# Designing a minibinder for PqqD

The target is the pyrroloquinoline quinone biosynthesis peptide chaperone PqqD from Actinomycetes.

Target sequence: MDITDPTARPRLAPHVRMVFNAARGEHALLSPETVWVINATGAAIVELCDSQRTIAEIGAELRGRYDQVADGDVQRFVADLVTKHGMEVDHG

Starting binder, our first template: GKEKVKKLKEILEGKYGYAPKFKKRNIIIYQVEGRPNELYIEAESLEDLELIKKYLEKFKGIEADIISDKHLSVDMDLDEVKLQ

Co-folded model of the target and the binder:
Amino acid sequence: MDITDPTARPRLAPHVRMVFNAARGEHALLSPETVWVINATGAAIVELCDSQRTIAEIGAELRGRYDQVADGDVQRFVADLVTKHGMEVDHG
Amino acid sequence: GKEKVKKLKEILEGKYGYAPKFKKRNIIIYQVEGRPNELYIEAESLEDLELIKKYLEKFKGIEADIISDKHLSVDMDLDEVKLQ
């Protein structure tokens, strides 16, 4: 199954969590021994990654809230984090 | 990146200065990907973070900022780190 499939349901991998770094004004994902800095769009995506929403649903919700979310942004973000072991997806 | 984590651990254990009493067994150090001088420290409490921050500020080459109840952001230049 293609991890960029719009019907996949993403979640943060186990032991990964999001924090806000107020000193730098940025969000970060904390995984064992590693921090990934993410932008505001990435933080908004992570907030919707609840194992129940599909990638397509997350994209639609963000585009309903923000005019500047491009097609495929959610798919690319999720795919990158799956590759880094920061996210997992369920199919079905 | 692993050498900065090791150096920071040694500093917190008191190898290069008089470290304050904080709960060392609960300290987790993270390397920030793509930012070679940056780490996060996770500690059990804000009280421990304040002790750690005050201690780290005694070293040239280290800047530390508390960013949550459990996290300290550290900027560390290995080439300049020394107790002042």

All structures and binding outcomes here are computed by a model, not measured.

## Round 1

We begin with p.Glu38Arg. On the binder's second strand, Glu38 lies against target Arg24 and forms a salt bridge with it. From what the model says, the edit likely diminishes binding greatly, so the template stays. The variant has no reliable bound structure, probably because reversing the charge turns attraction to Arg24 into repulsion.

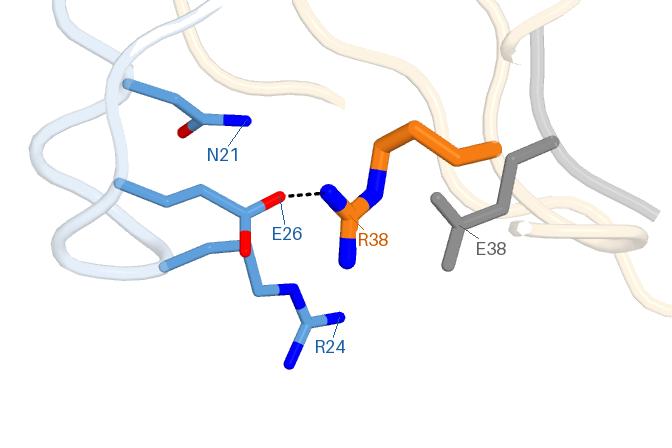
The site of p.Glu38Arg near target Asn21, Arg24 and Glu26, with the old side chain gray, the new one orange and target residues blue. Throughout, dashed lines are the polar contacts of just the one model drawn; the description keeps to bonds found in a majority of the models.

## Round 2

The edit p.Tyr40Phe removes a hydroxyl on the second strand. Binder Tyr40 hydrogen-bonds to target Asn21 and rests on Ala28, Leu30 and Val35. Carrying it, the binder is predicted to interact more weakly than the template, which we keep. The model cannot place this variant with confidence. Since the ring remains, the missing hydroxyl bond is the likely cost.

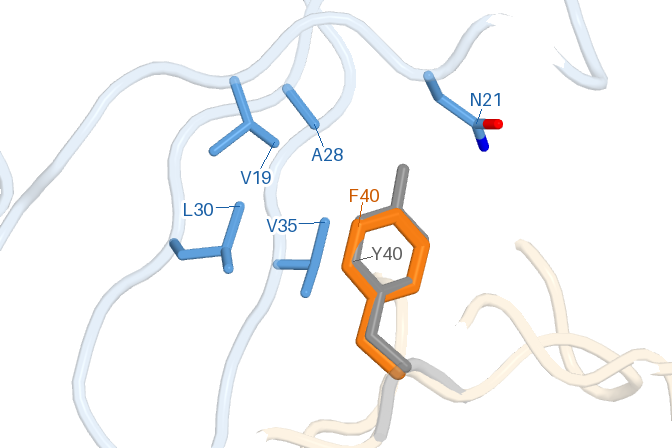
The edit p.Tyr40Phe among target Asn21, Ala28, Leu30 and Val35.

## Round 3

On the third strand, p.Ile67Met replaces a binder residue that sits against target Asn21. Against the template, the prediction is stronger binding, and this variant becomes the template.

Met67 keeps that contact and adds a backbone hydrogen bond with target Ala22. Binder Ser73 gains a hydrogen bond to Asn21, while binder Tyr30 loses touch with target Ser31, and binder Asp65 eases off target Ala23. A flexible, unbranched side chain may let the strand settle more comfortably.

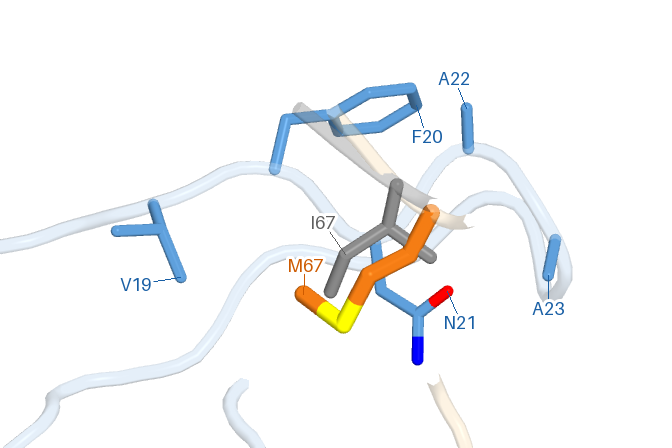
The edit p.Ile67Met beside target Val19 through Ala23.

## Round 4

Next is p.Tyr30Glu, on the first strand. Binder Tyr30 hydrogen-bonds to target Arg17 and covers Leu30 and Val35. In the computational screen, the edit is predicted to weaken binding sharply, and we discard it.

Glu30 retains only the Val35 contact, and binder Ser73 loses its bond to target Asn21. A charged carboxylate is probably a poor substitute for a ring on this nonpolar surface, even with an arginine nearby.

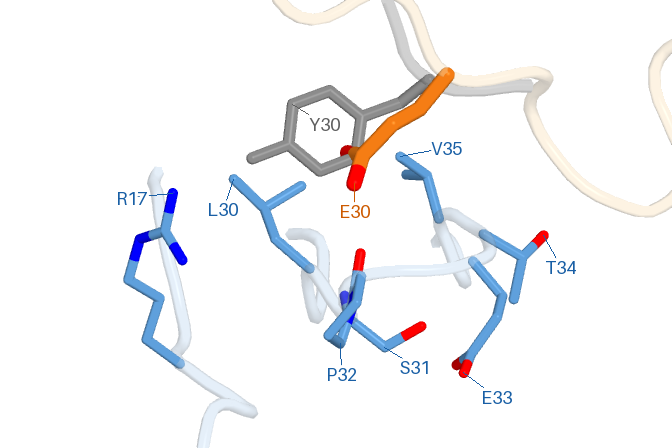
The edit p.Tyr30Glu near target Arg17, Leu30 and Val35.

## Round 5

Two first-strand edits come together in p.Tyr30Phe + p.Gln31Arg. Binder Tyr30 contacts target Arg17, Leu30 and Val35, while Gln31 makes a backbone hydrogen bond with that same valine. The model suggests that the pair enhances binding, so both enter the template.

Phe30 gives up the Arg17 bond but lies against target Leu30, Ser31, Pro32 and Val35. Arg31 pairs through its backbone with target Glu33 as well as Val35. Broader ring contact and better strand pairing could each help, and we cannot credit either edit alone.

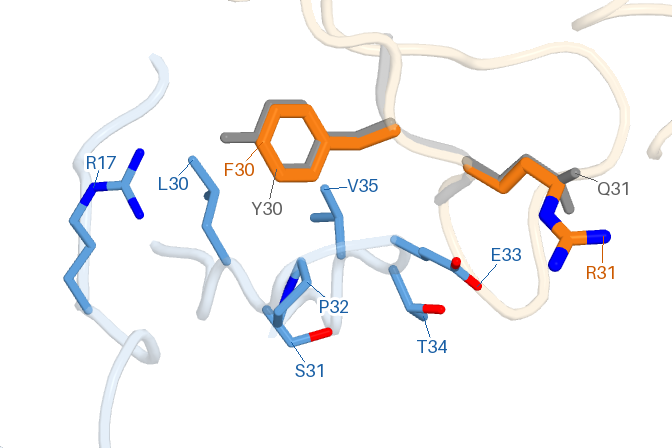
The edits p.Tyr30Phe + p.Gln31Arg by target Arg17 and Leu30 through Val35.

## Round 6

In a binder loop, p.Arg35Met replaces an arginine that forms a salt bridge with target Glu26 and leans on Val37, close to the like-charged Arg24. With methionine, the computed interaction is far weaker than the template's, so arginine stays. No dependable complex emerges. Losing the salt bridge seems to outweigh any relief from repulsion.

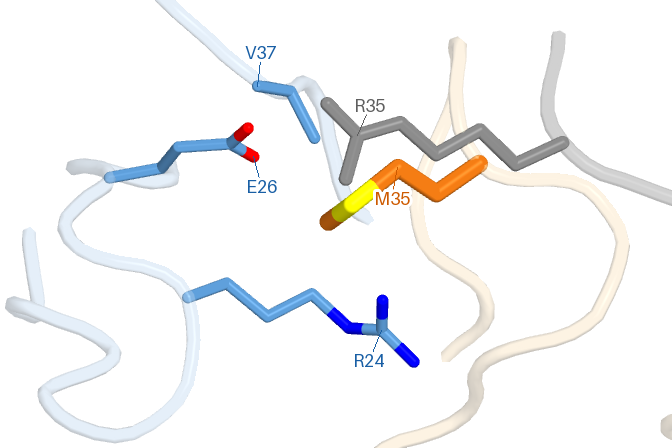
The edit p.Arg35Met near target Arg24, Glu26 and Val37.

## Round 7

With p.Arg35Tyr, a ring replaces the binder arginine that contacts target Glu26 and Val37. Predicted binding relative to the template is much weaker, and the edit is dropped.

Tyr35 still touches Val37, but the salt bridge is gone. Binder Glu38 and Tyr40 lose packing against target Arg24 and Asn21, respectively, although binder Asp65 gains contact with target Ala23. Nonpolar contact apparently cannot replace the charge pair.

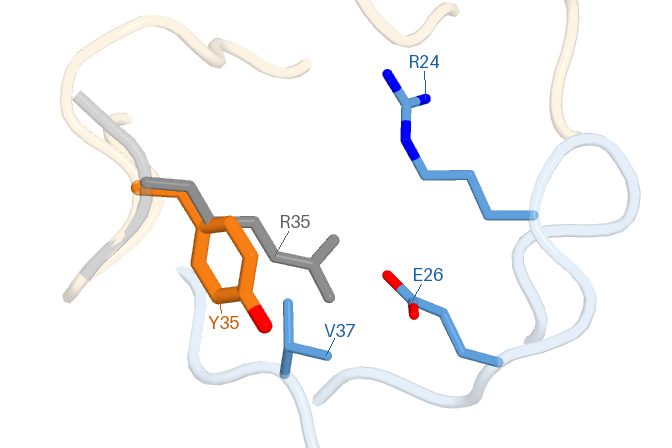
The edit p.Arg35Tyr near target Arg24, Glu26 and Val37.

## Round 8

The edit p.Met67Thr shortens the binder residue that touches target Asn21 and bonds to the Ala22 backbone. The screen predicts a large loss of binding, so the template keeps methionine.

Thr67 preserves both interactions, though binder Tyr40 loses contact with target Ala28. These contacts hardly explain so large an effect. Threonine, like isoleucine, branches near the backbone, which may fit less well here.

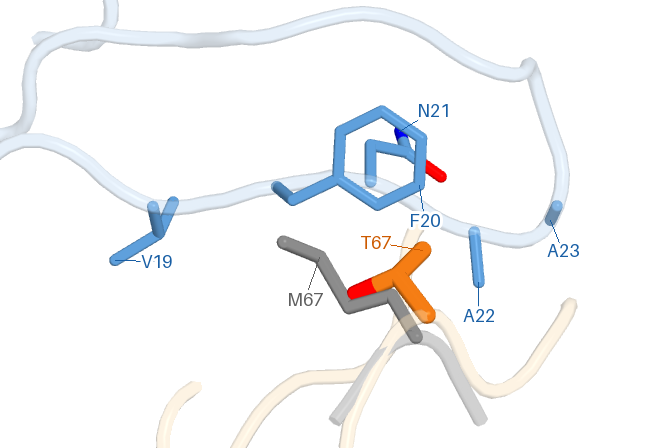
The edit p.Met67Thr beside target Val19 through Ala23.

## Round 9

On the fourth strand, p.Asp75Leu replaces a binder aspartate that forms a salt bridge with target Arg24. According to the model, it likely diminishes binding, and it is not kept.

Leu75 merely rests against Arg24, and binder Tyr40 loses its packing on target Asn21. A polar side chain probably suits this charged neighbor better than a hydrocarbon does.

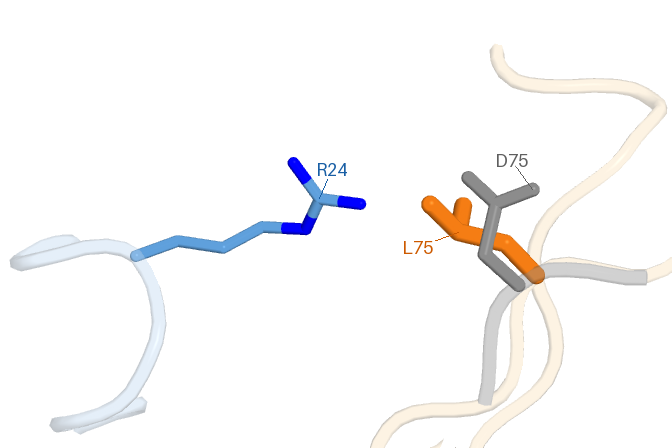
The edit p.Asp75Leu next to target Arg24.

## Round 10

Also on the fourth strand, p.Ser73Thr adds a methyl group to the binder serine that hydrogen-bonds to target Asn21. The variant's predicted interaction roughly matches that of the template, which stays.

Thr73 only grazes target Asn21, Ala23 and Arg24, and binder Tyr40 no longer packs against Asn21. The serine's hydrogen bond therefore seems to contribute little by itself.

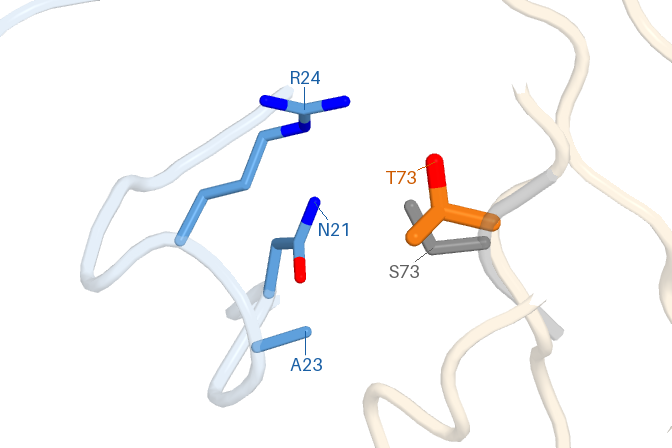
The edit p.Ser73Thr near target Asn21, Ala23 and Arg24.

## Round 11

The edit p.Arg35Gln puts a neutral amide in place of the binder arginine that pairs with target Glu26 and touches Val37. Compared with the template, modelled binding is far weaker, and we set it aside.

Gln35 makes no lasting contact, and binder Glu38 and Tyr40 again lose packing against target Arg24 and Asn21. Sulfur-containing, aromatic and amide side chains all fall short, which points to a need for positive charge.

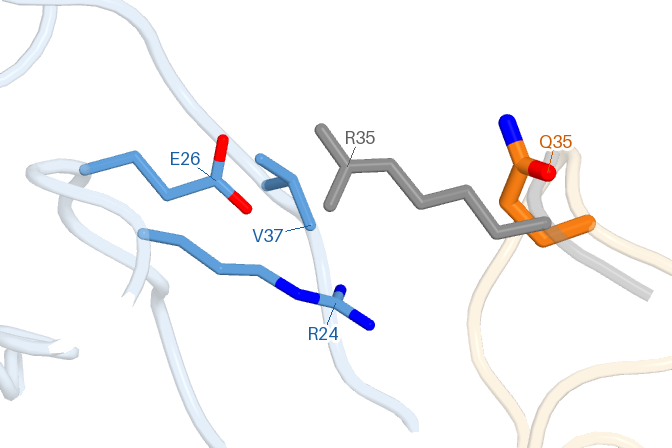
The edit p.Arg35Gln near target Arg24, Glu26 and Val37.

## Round 12

Now consider p.Glu38Pro + p.Ser73Gly. Binder Glu38 forms a salt bridge with target Arg24 while lying near the like-charged Glu26, and binder Ser73 bonds to target Asn21. In silico, the pair is predicted to weaken binding greatly, so neither edit is retained.

The model finds no convincing bound arrangement. Both side-chain interactions are removed, and proline and glycine can each destabilize a strand, so we cannot divide the blame.

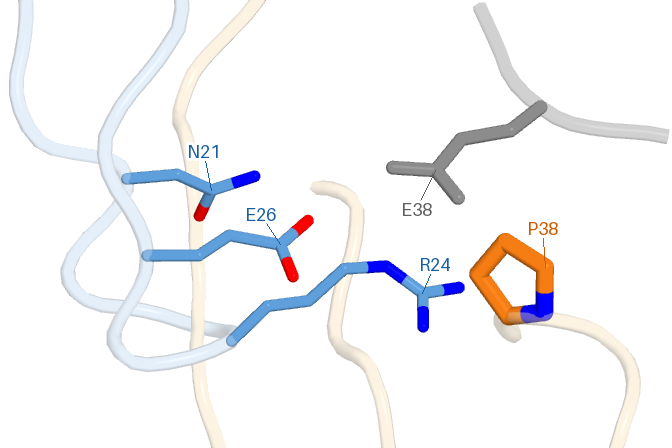
The edit p.Glu38Pro, laid onto the template's pose, near target Asn21, Arg24 and Glu26.

## Round 13

On its own, p.Glu38Asn shortens and neutralizes the binder's partner for target Arg24. The model indicates that it likely reduces binding, and the template is unchanged.

Asn38 scarcely reaches Arg24, which now lies against binder Arg35. The predicted penalty is smaller than for charge reversal in round 1, consistent with a site that prefers negative to neutral, and neutral to positive.

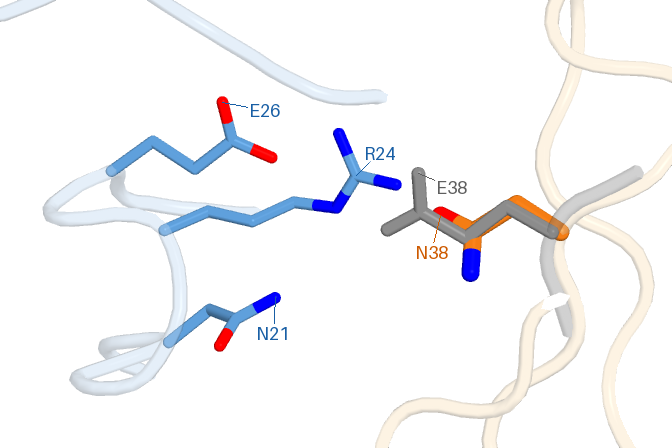
The edit p.Glu38Asn near target Asn21, Arg24 and Glu26.

## Round 14

On the second strand, p.Glu42Asp trims a methylene from the binder glutamate that forms a salt bridge with target Arg17. The resulting interaction is predicted to be much weaker than the template's, so glutamate stays.

Asp42 only brushes Arg17. Binder Asp75 also loses its salt bridge to target Arg24, and binder Tyr40 its packing on target Asn21. The charge is the same, so reach is probably what matters.

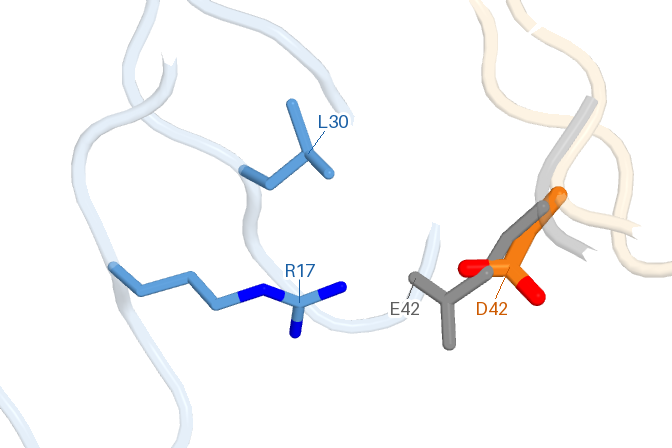
The edit p.Glu42Asp near target Arg17 and Leu30.

## Round 15

The edit p.Tyr40His changes the binder ring that bonds to target Asn21 and covers Ala28, Leu30 and Val35. Against the template, the forecast is far weaker binding, and we keep tyrosine.

No trustworthy complex is obtained. Smaller and more polar, histidine probably provides neither the nonpolar coverage that phenylalanine could offer nor the reach of the tyrosine hydroxyl.

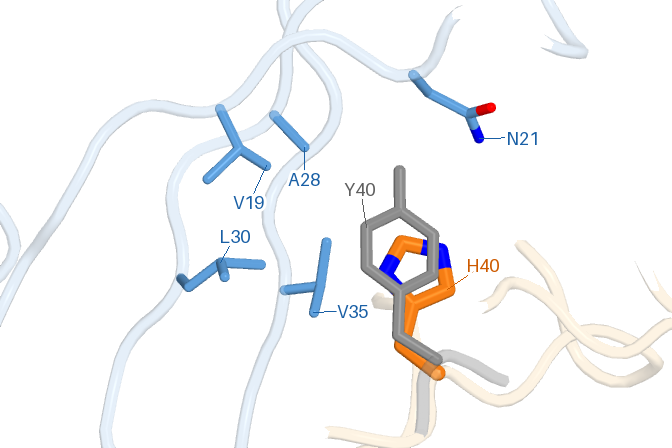
The edit p.Tyr40His among target Asn21, Ala28, Leu30 and Val35.

## Round 16

With p.Ser73Asp, a carboxylate replaces the binder hydroxyl that bonds to target Asn21. The screen predicts strengthened binding, and this variant becomes the template.

Asp73 keeps the hydrogen bond and adds a salt bridge to target Arg24, although binder Tyr40 loses its packing on Asn21. Since threonine made little difference, the new charge pair is the likely benefit.

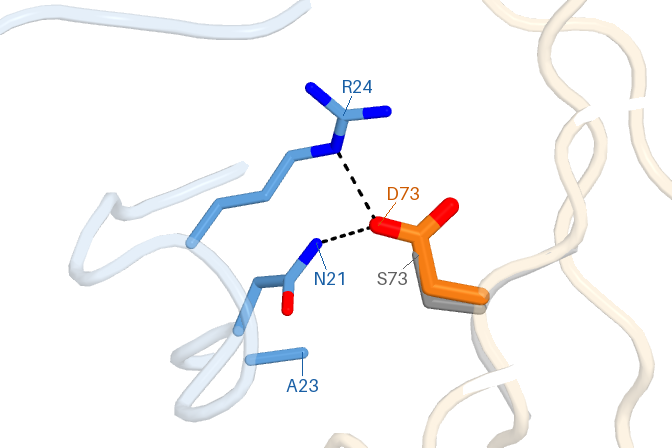
The edit p.Ser73Asp near target Asn21, Ala23 and Arg24.

## Round 17

The edit p.Asp75Asn neutralizes another binder residue that forms a salt bridge with target Arg24. From the model's output, it likely has little effect on binding, and the template retains aspartate.

Asn75 makes only marginal contact with Arg24. Binder Glu38 and the new Asp73 may already satisfy that arginine. Asparagine also stays polar, unlike leucine in round 9, though the templates differ.

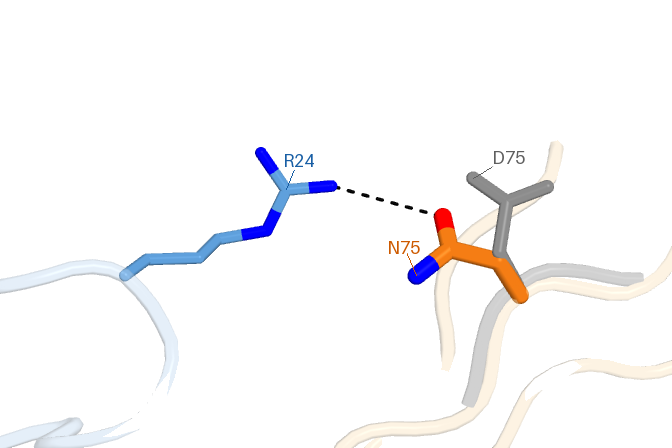
The edit p.Asp75Asn next to target Arg24.

## Round 18

On the third strand, p.Asp65Ser replaces a binder residue that just skims target Ala23. The modelled interaction is about as strong as the template's, and the edit is not adopted. Ser65 makes the same faint contact, suggesting a position at the rim of the interface.

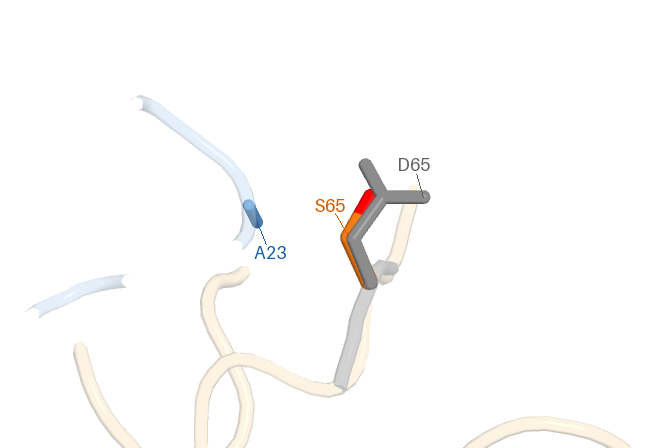
The edit p.Asp65Ser next to target Ala23.

## Round 19

The edit p.Met67Asp introduces a charge where binder Met67 touches target Asn21 and bonds to the Ala22 backbone. Relative to the template, predicted binding is far weaker, so methionine stays.

Asp67 keeps both interactions and adds contact with target Ala23, while binder Tyr40 regains packing on Asn21. The contacts do not explain the loss. One possibility is that the carboxylate sheds water without finding a positive partner.

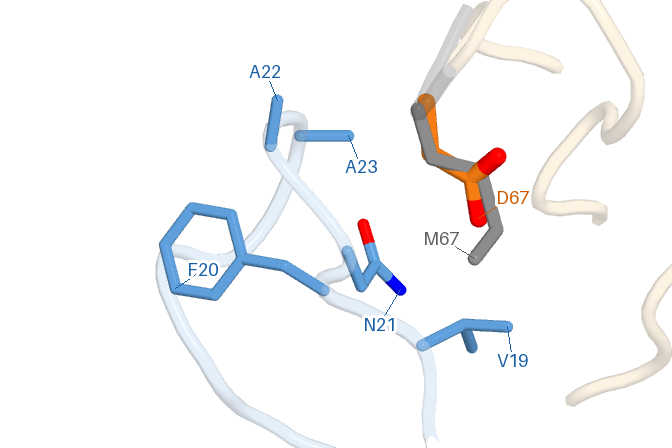
The edit p.Met67Asp beside target Val19 through Ala23.

## The final design

The best design is the template from round 16, carrying p.Tyr30Phe + p.Gln31Arg + p.Ile67Met + p.Ser73Asp. It is predicted to bind far better than the start, with a confidently modelled interface.

Final sequence: GKEKVKKLKEILEGKYGYAPKFKKRNIIIFRVEGRPNELYIEAESLEDLELIKKYLEKFKGIEADIMSDKHLDVDMDLDEVKLQ

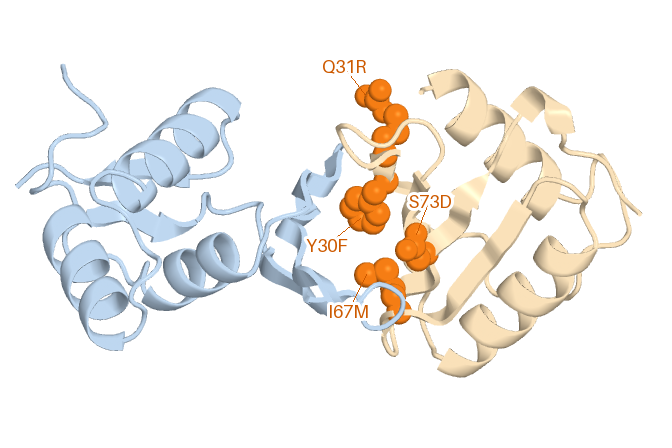
The whole final complex, with the target pale blue, the binder pale orange and side chains that differ from the start as orange spheres.

## What this target wants

The predictions favor aromatic cover for the target surface around Leu30 and Val35. Binder position 30 suits a ring, with phenylalanine tested only alongside Arg31, and position 40 prefers tyrosine, whose hydroxyl can reach target Asn21. The backbones of binder Arg31 and Glu33 pair with target Val35, and that glutamate also engages target Trp36 and Lys84, though it is never varied.

Around this core, the model favors matched charges with enough reach: binder Arg35 for target Glu26, binder Glu42 for target Arg17, and binder Glu38 and Asp73 for target Arg24. Binder position 67 does best with flexible, nonpolar methionine. Position 65 tolerates serine, and position 75 tolerates asparagine with Asp73 present.

The predictions argue against neutralizing binder Arg35 or Glu38, reversing the charge of Glu38, shortening Glu42 or replacing Tyr40. They also disfavor glutamate at 30, short polar residues at 67 and leucine at 75.